# Editing a minibinder against a DUF2218 protein

The target is a DUF2218 domain-containing protein from Roseobacteraceae.

Target sequence: MQLHSTFSTQRGGRYLSALCHHFGRKVEAWCDADTGWVTFPFGRCDLKQDVSGLRLVISATSQADLDRVVQVVTSHLERFAFLEHPELEWNHPAETSPSAMSEPTPHH

Starting binder: SNFFKEEEEEEEELELFEDEEDRKWPRVGGKTEEMLKQLMSQGGSKAIKEKVKRVEEAYIDNMDKSPEIALKAVEKVYNQ

Computed backbone of the complex, before any changes:
Amino acid sequence: MQLHSTFSTQRGGRYLSALCHHFGRKVEAWCDADTGWVTFPFGRCDLKQDVSGLRLVISATSQADLDRVVQVVTSHLERFAFLEHPELEWNHPAETSPSAMSEPTPHH
Amino acid sequence: SNFFKEEEEEEEELELFEDEEDRKWPRVGGKTEEMLKQLMSQGGSKAIKEKVKRVEEAYIDNMDKSPEIALKAVEKVYNQ
């Protein structure tokens, strides 16, 4: 199960480093200038940054664990990016694409 | 009841990822925002806008350090 979010910022590399180093004090984490990951006991967060901002992908095997990763990562990013007042929305990877399936023939 | 016990256990799990330094960060953020609000209330001159930028940069440059180091850096710039 996955959720993803993006945060538009010019400081994505700073937040990426801060998140990975902070969590890495207690769990396995790694990052370089543009990518990183954090492995929680209950899930995983993958991060990428570029000139447009920071992208986060959260993975877990259950909805309850997915919610735990969302809460932990969101609260920390909101603190690090406090001055930018981030408003994160977490979405499923496939739900942003309207598809031909929007016509499973108006039999619905 | 079981509900209260379950809520307490969830809060304790979240606290495992927060240490004593993490609890000081809201104060650092709040003080920094107060400084920025105070600068912005002095107007939109070029000198004020530059100082706002320098205060913001001090926070960003130190947000991955201890809250004491970050606050000292922000205060130093603000008081210049």
């Amino acid at each position: 199960m996955q959720l993803h979010s993006t945060f538009s910022t010019q400081r994505g590399g700073r937040y990426l480093s801060a998140l990975c180093h902070h969590f890495g004090r207690k769990v396995e984490a790694w990052c370089d200038a543009d990518t990183g990951w954090v492995t929680f006991p209950f899930g995983r967060c993958d991060l990428k940054q570029d000139v447009s901002g920071l992208r986060l992908v959260i993975s877990a095997t259950s909805q309850a664990d997915l919610d735990r990763v969302v809460q932990v990562v969101t609260s920390h990013l909101e603190r690090f990016a406090f001055l930018e007042h981030p408003e994160l929305e977490w979405n499923h990877p496939a739900e942003t694409s309207p598809s031909a399936m929007s016509e499973p023939t108006p039999h619905h | 009841s079981n509900f209260f016990k379950e809520e307490e256990e969830e809060e304790e799990e979240l606290e495992l990822f927060e240490d004593e330094e993490d609890r000081k960060w809201p104060r650092v953020g709040g003080k920094t925002e107060e400084m920025l609000k105070q600068l912005m209330s002095q107007g939109g001159s070029k000198a004020i806008k530059e100082k706002v930028k320098r205060v913001e940069e001090a926070y960003i440059d130190n947000m991955d350090k201890s809250p004491e180091i970050a606050l000292k850096a922000v205060e130093k710039v603000y008081n210049q």

Nothing here is measured at the bench: all structures and effects on binding are computed predictions.

## Helix 2 and the end of helix 3

Round 1: What does G29A do in the binder's helix 2?

Prediction: Computed binding goes up, and the edit enters the running best. Glycine only grazes the target's F82, while alanine rests against it. The added methyl probably helps cover the ring, and may also steady the helix.

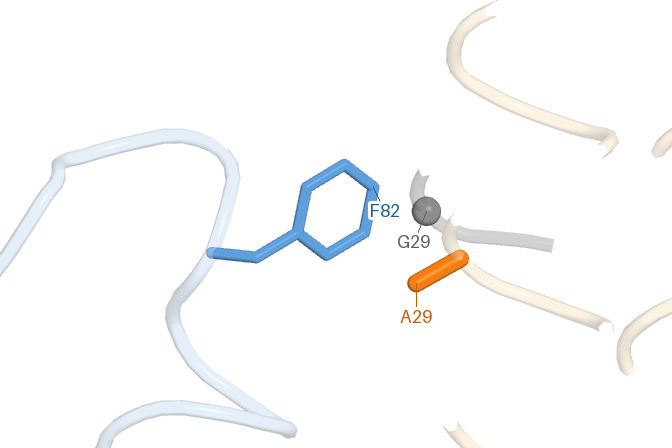
G29A beside target F82, with the old side chain gray, the new one orange and target residues blue. Here and below, any dashes link polar atoms that lie close in one sampled model; the discussion ignores those that don't recur across predictions.

Round 2: What about Y59K/M63L, in helix 3 and the loop after it?

Prediction: The pair is predicted to destabilize the complex severely, leaving no reliable pose. Binder Y59 had hydrogen-bonded to the target backbone at R79 and F80 and leaned on F82, while M63 lay against target R14, Y15 and F80. Lysine seems ill suited to this aromatic, arginine-rich patch, but neither edit can be blamed alone.

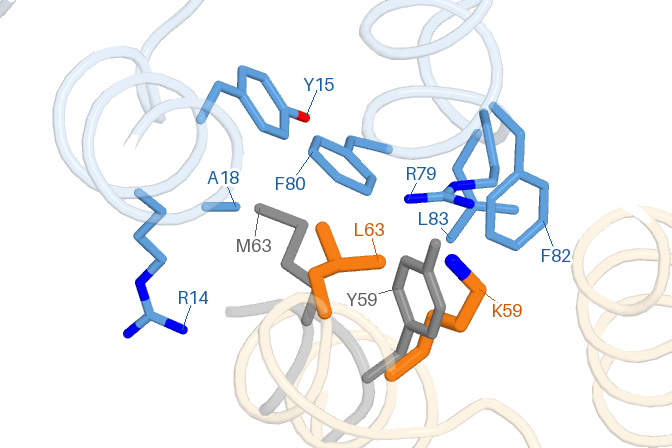
Y59K/M63L with target residues including R14, Y15, R79, F80 and F82.

Round 3: How does I60M fare in helix 3?

Prediction: Computed binding holds about level, so isoleucine stays. Methionine keeps contact with target R11 and L83 and trades R14 for Y15 and E84, apparently an even exchange.

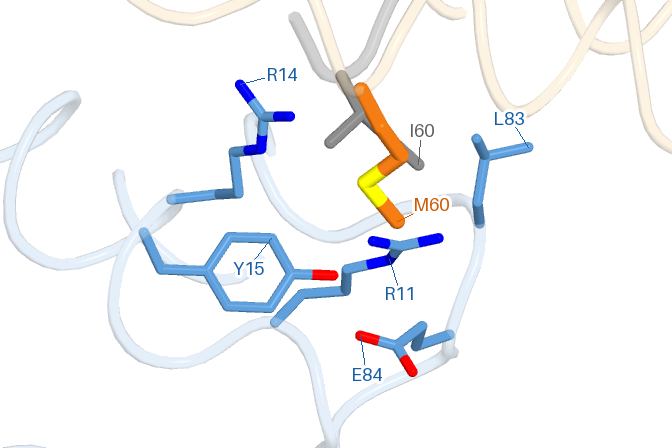
I60M among target R11, R14, Y15, L83 and E84.

Round 4: And E6P/I60L, pairing an early loop position with that same site?

Prediction: Predicted affinity rises, and both edits carry forward. Binder position 6 has no lasting target contact either way, and leucine meets target R11, R14 and L83 just as isoleucine did. A new salt bridge from binder E57 to target R14 may contribute, though the edits' shares cannot be separated.

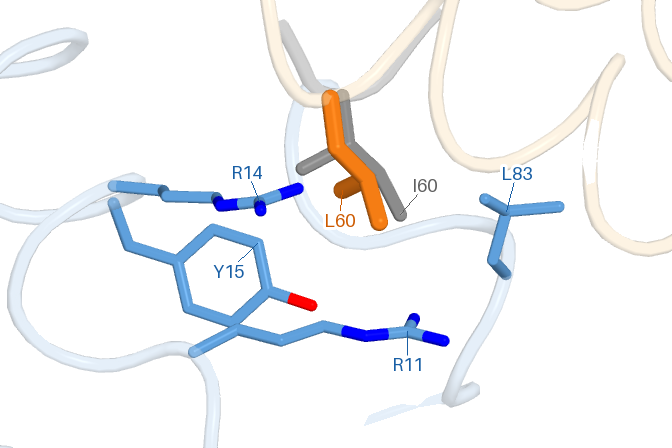
I60L near target R11, R14, Y15 and L83.

Round 5: What happens with M63I in the loop after helix 3?

Prediction: Computed binding goes down, and methionine remains. Both residues touch target R14, Y15, A18 and F80, but branched isoleucine may fit less comfortably. Elsewhere, despite some new polar contacts, binder F17 loses its packing against target V27, F40 and F42.

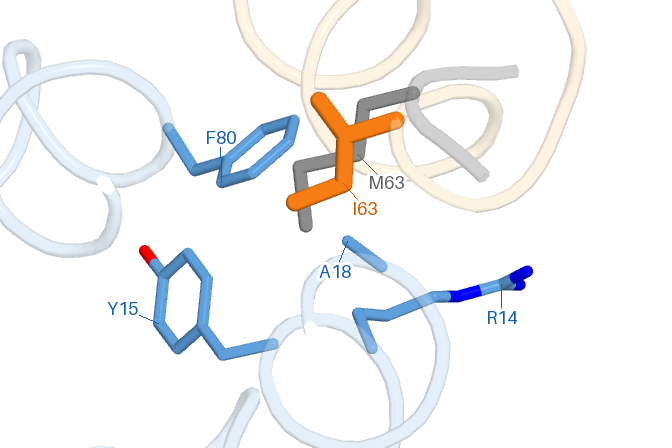
M63I with target R14, Y15, A18 and F80.

Round 6: What follows from W25S in helix 2?

Prediction: Predicted affinity falls sharply, so the edit is dropped. Tryptophan lies against target F80, whereas serine touches R79 and the binder shifts position. The large indole ring probably helps seat this helix.

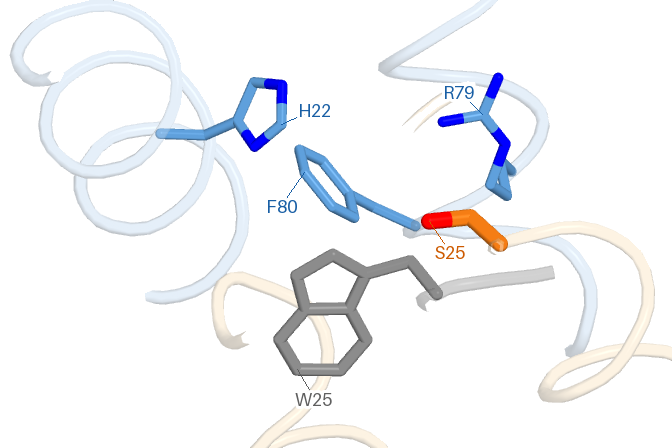
W25S near target H22, R79 and F80.

## The binder's acidic side chains

Round 7: Does D64N matter in the loop after helix 3?

Prediction: Computed binding is essentially unchanged, and aspartate stays. Asparagine keeps the hydrogen bond to target S17 and the contacts with S17 and A18, suggesting that the charge is dispensable here.

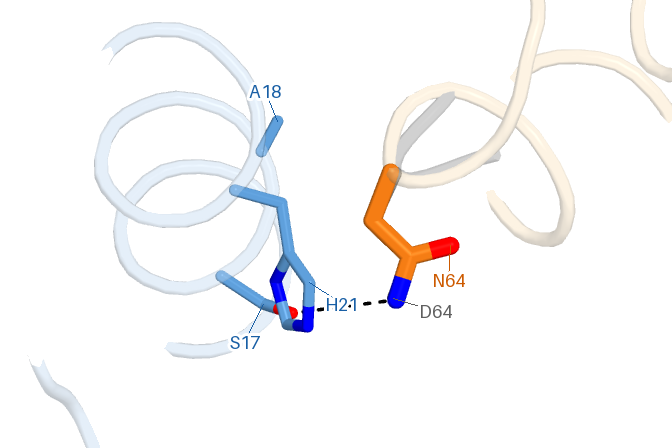
D64N beside target S17, A18 and H21.

Round 8: How about E18V, in the loop between helices 1 and 2?

Prediction: This edit is predicted to destabilize the complex strongly and is discarded. Glutamate forms a salt bridge with target R79, which valine replaces with only a glancing contact to K26. Binder Y59 and D64 also lose hydrogen bonds to the target, so the cost may extend beyond the charge pair.

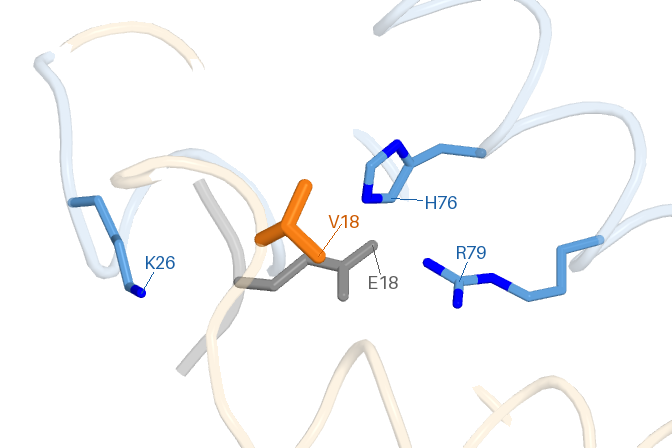
E18V with target K26, H76 and R79.

Round 9: What does D61Y do in helix 3?

Prediction: Predicted affinity falls steeply, and D61 is retained. The aspartate pairs with target R14, a salt bridge that bulky, neutral tyrosine cannot make. No trustworthy pose emerges, so the tyrosine's contacts are unknown.

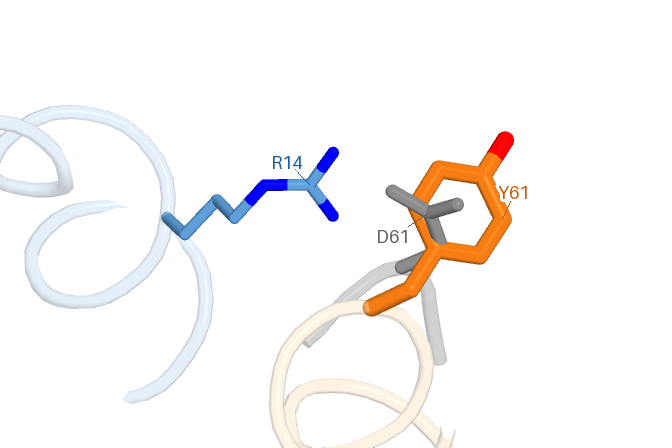
D61Y beside target R14.

Round 10: What if E56D shortens an acid in helix 3?

Prediction: Computed binding goes far down, and glutamate stays. Aspartate still touches target L83 and even gains a salt bridge to R11. Amid other rearrangements, however, binder E18 loses its bridge to target R79, W25 leaves target F80, and Y59 loses its hydrogen bond to that residue's backbone. These losses seem to outweigh the local gain.

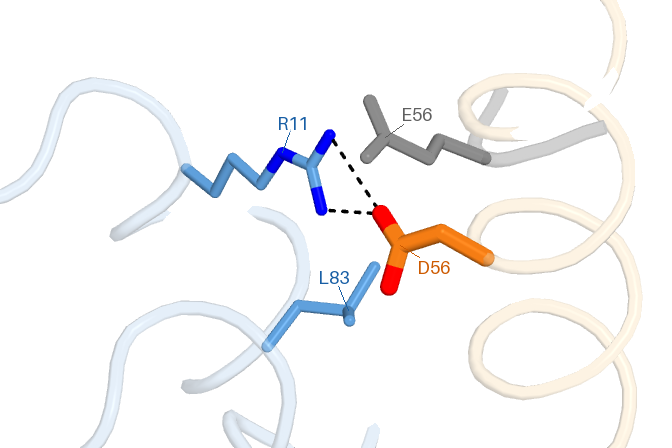
E56D with target R11 and L83.

## Helix 1 and the loops

Round 11: What comes of reversing a charge in helix 1 with E12K?

Prediction: The edit is predicted to stabilize the complex and joins the running best. Neither residue holds a steady contact with the target, so the contacts do not explain the gain.

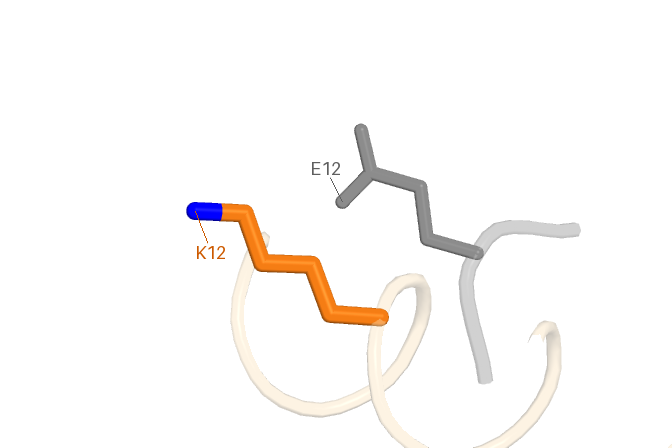
E12K, with no target residue near enough to draw.

Round 12: How does L14V/E18L fare, in helix 1 and the following loop?

Prediction: Predicted affinity falls a long way, and neither edit is kept. Binder V14 settles against target R68 and Q71, and L18 against V72. But the bridge from position 18 to target R79 disappears, as do binder D19's bridges to target R25 and K26. Together with E18V, this suggests that the loop needs its acid, although L14V may share the blame.

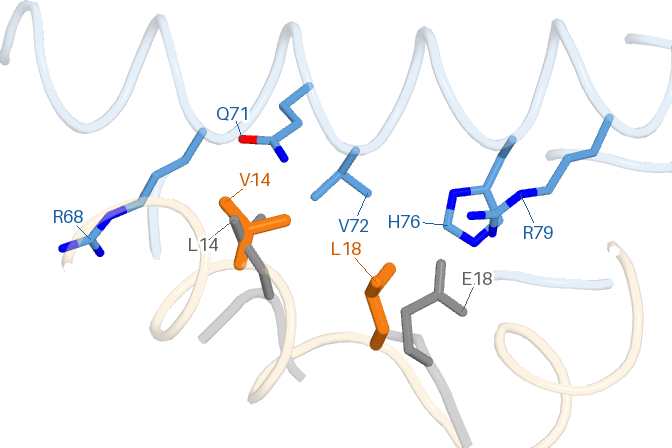
L14V/E18L near target R68, Q71, V72, H76 and R79.

Round 13: What does M63I do now that the binder carries K12?

Prediction: Computed binding goes down heavily, so methionine again remains. Isoleucine keeps the same target neighbors, but binder E57 and L60 both lose hold of target R14 as other contacts form. The two attempts suggest that a flexible, unbranched chain suits this site.

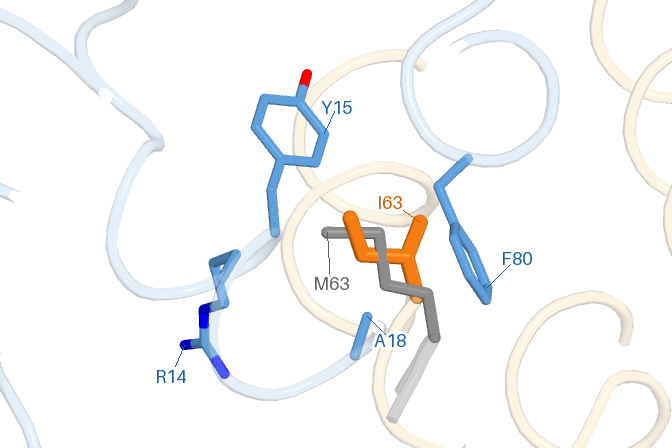
M63I amid target R14, Y15, A18 and F80.

## Around target R79 and K26

Round 14: What is the effect of W25T in helix 2?

Prediction: It is predicted to destabilize the complex greatly and is set aside. Tryptophan here covers target R79 and F80, while threonine finds no lasting partner. As with serine, a small polar group apparently cannot replace the broad ring.

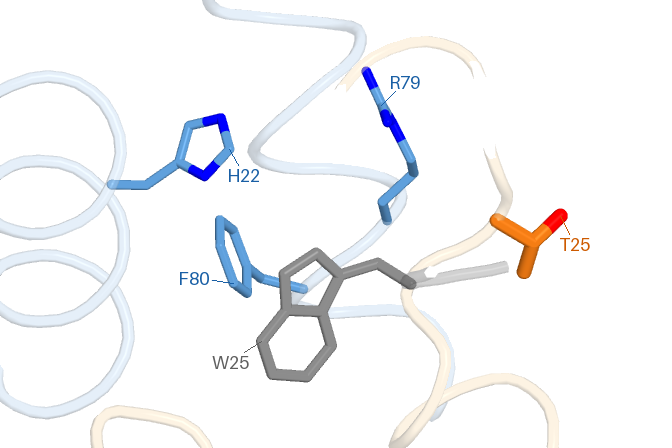
W25T with target H22, R79 and F80.

Round 15: And P26I, one position along?

Prediction: Predicted affinity rises, making this the running best. Both residues rest on target R79. Binder D22 gains a salt bridge to that arginine and E21 gains contact with target H22, though binder D19 loses its bridge to target R25. Replacing proline may let helix 2 settle into a better shape.

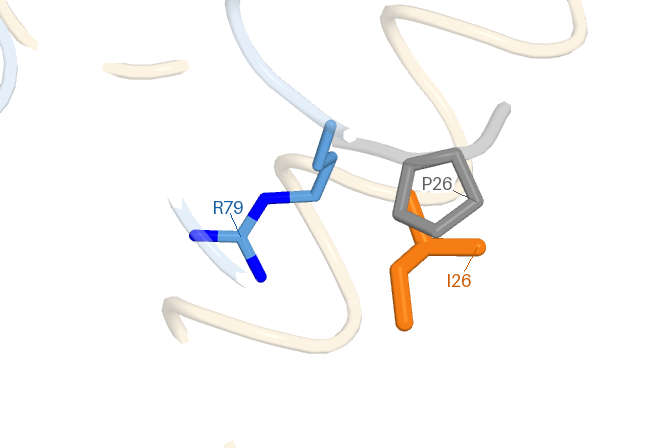
P26I beside target R79.

Round 16: What does the much larger side chain of A29W do in helix 2?

Prediction: Computed binding barely moves, so alanine stays. Tryptophan reaches target R79 and F80 as well as F82, but the contacts just gained by binder E21 and D22 vanish, perhaps cancelling the benefit.

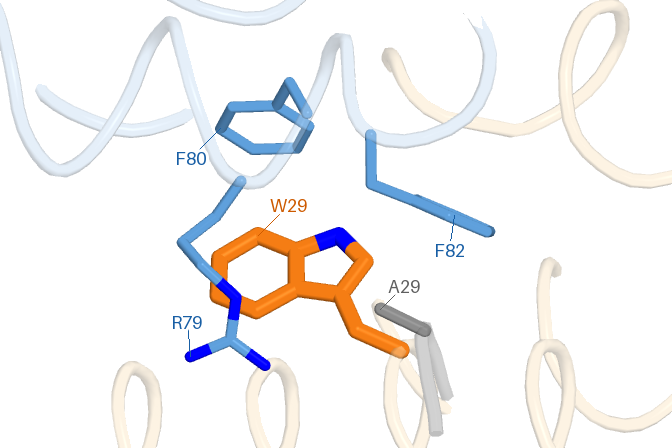
A29W with target R79, F80 and F82.

Round 17: How does F17R/D22T play out across helices 1 and 2?

Prediction: Predicted affinity falls drastically, and the pair is rejected. Binder F17 nestles among target F23, K26, F40, F42 and V72, a largely hydrophobic cluster, while arginine merely brushes K26. Threonine keeps D22's hydrogen bond to target H76 but loses the one to H22 and the salt bridges to K26 and R79. Either edit could account for the drop.

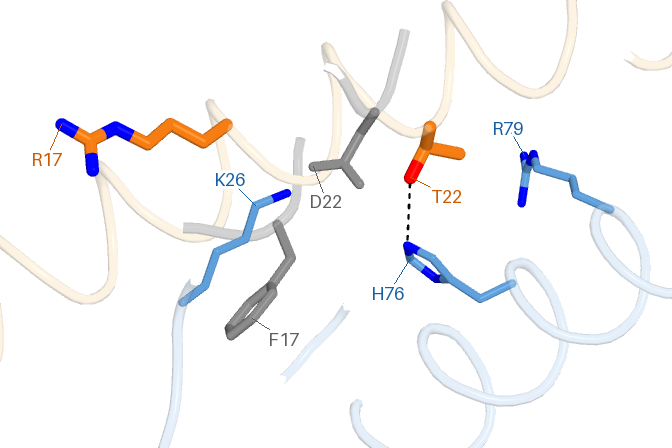
F17R/D22T near target K26, H76 and R79, with the old binder overlaid on the new pose.

Round 18: What does L16E change in helix 1?

Prediction: Computed binding stays about the same, and leucine is retained. Its backbone hydrogen bond to target K26 gives way to a faint contact, suggesting that this position contributes little.

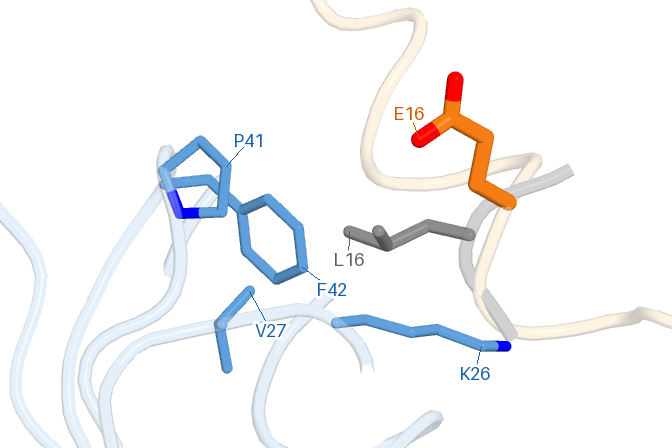
L16E with target K26, V27, P41 and F42.

## The whole interface

The best design overall comes from round 15 and carries E6P/E12K/P26I/G29A/I60L. Its predicted affinity is far above that of the start, and its interface is modelled with confidence.

Final binder: SNFFKPEEEEEKELELFEDEEDRKWIRVAGKTEEMLKQLMSQGGSKAIKEKVKRVEEAYLDNMDKSPEIALKAVEKVYNQ

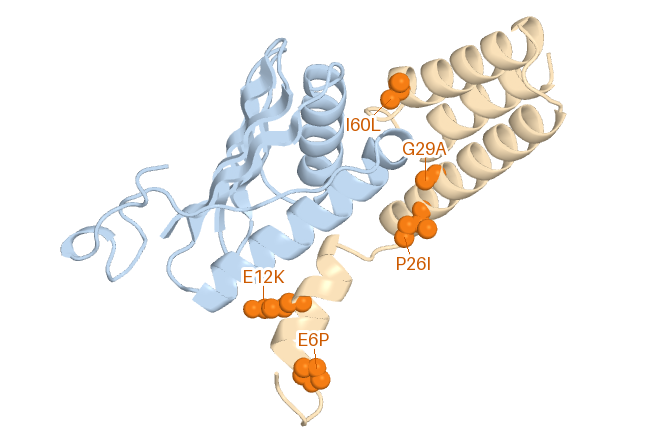
The final complex, with the target pale blue, the binder pale orange and side chains that differ from the start as orange spheres.

The predictions favor a binder that covers the target's aromatic residues with large hydrophobic side chains. The clearest cases are binder W25 on target F80 and binder M63 against target Y15 and F80. Binder F17, in the target's phenylalanine cluster, and binder Y59, on target F80 and F82, also look important, though each was changed only in a pair. In the binder's helix 2, isoleucine is favored over proline at 26 and alanine over glycine at 29, where tryptophan adds nothing further. Position 60 accepts several aliphatic residues.

Around these anchors, the predictions favor acids facing the target's basic residues: binder E18 and D22 toward target R79, D19 and E21 toward target K26 and R25, and E57 and D61 toward target R14. The E18 bridge is absent from the final model, but both designs that replace this acid fare much worse. Binder positions 16 and 64 tolerate the edits tried.

The edits to avoid, by these predictions, are small polar residues at binder position 25, isoleucine at 63, hydrophobic or aromatic replacements for the acids at 18 and 61, and a shorter acid at 56, even though it makes a new salt bridge.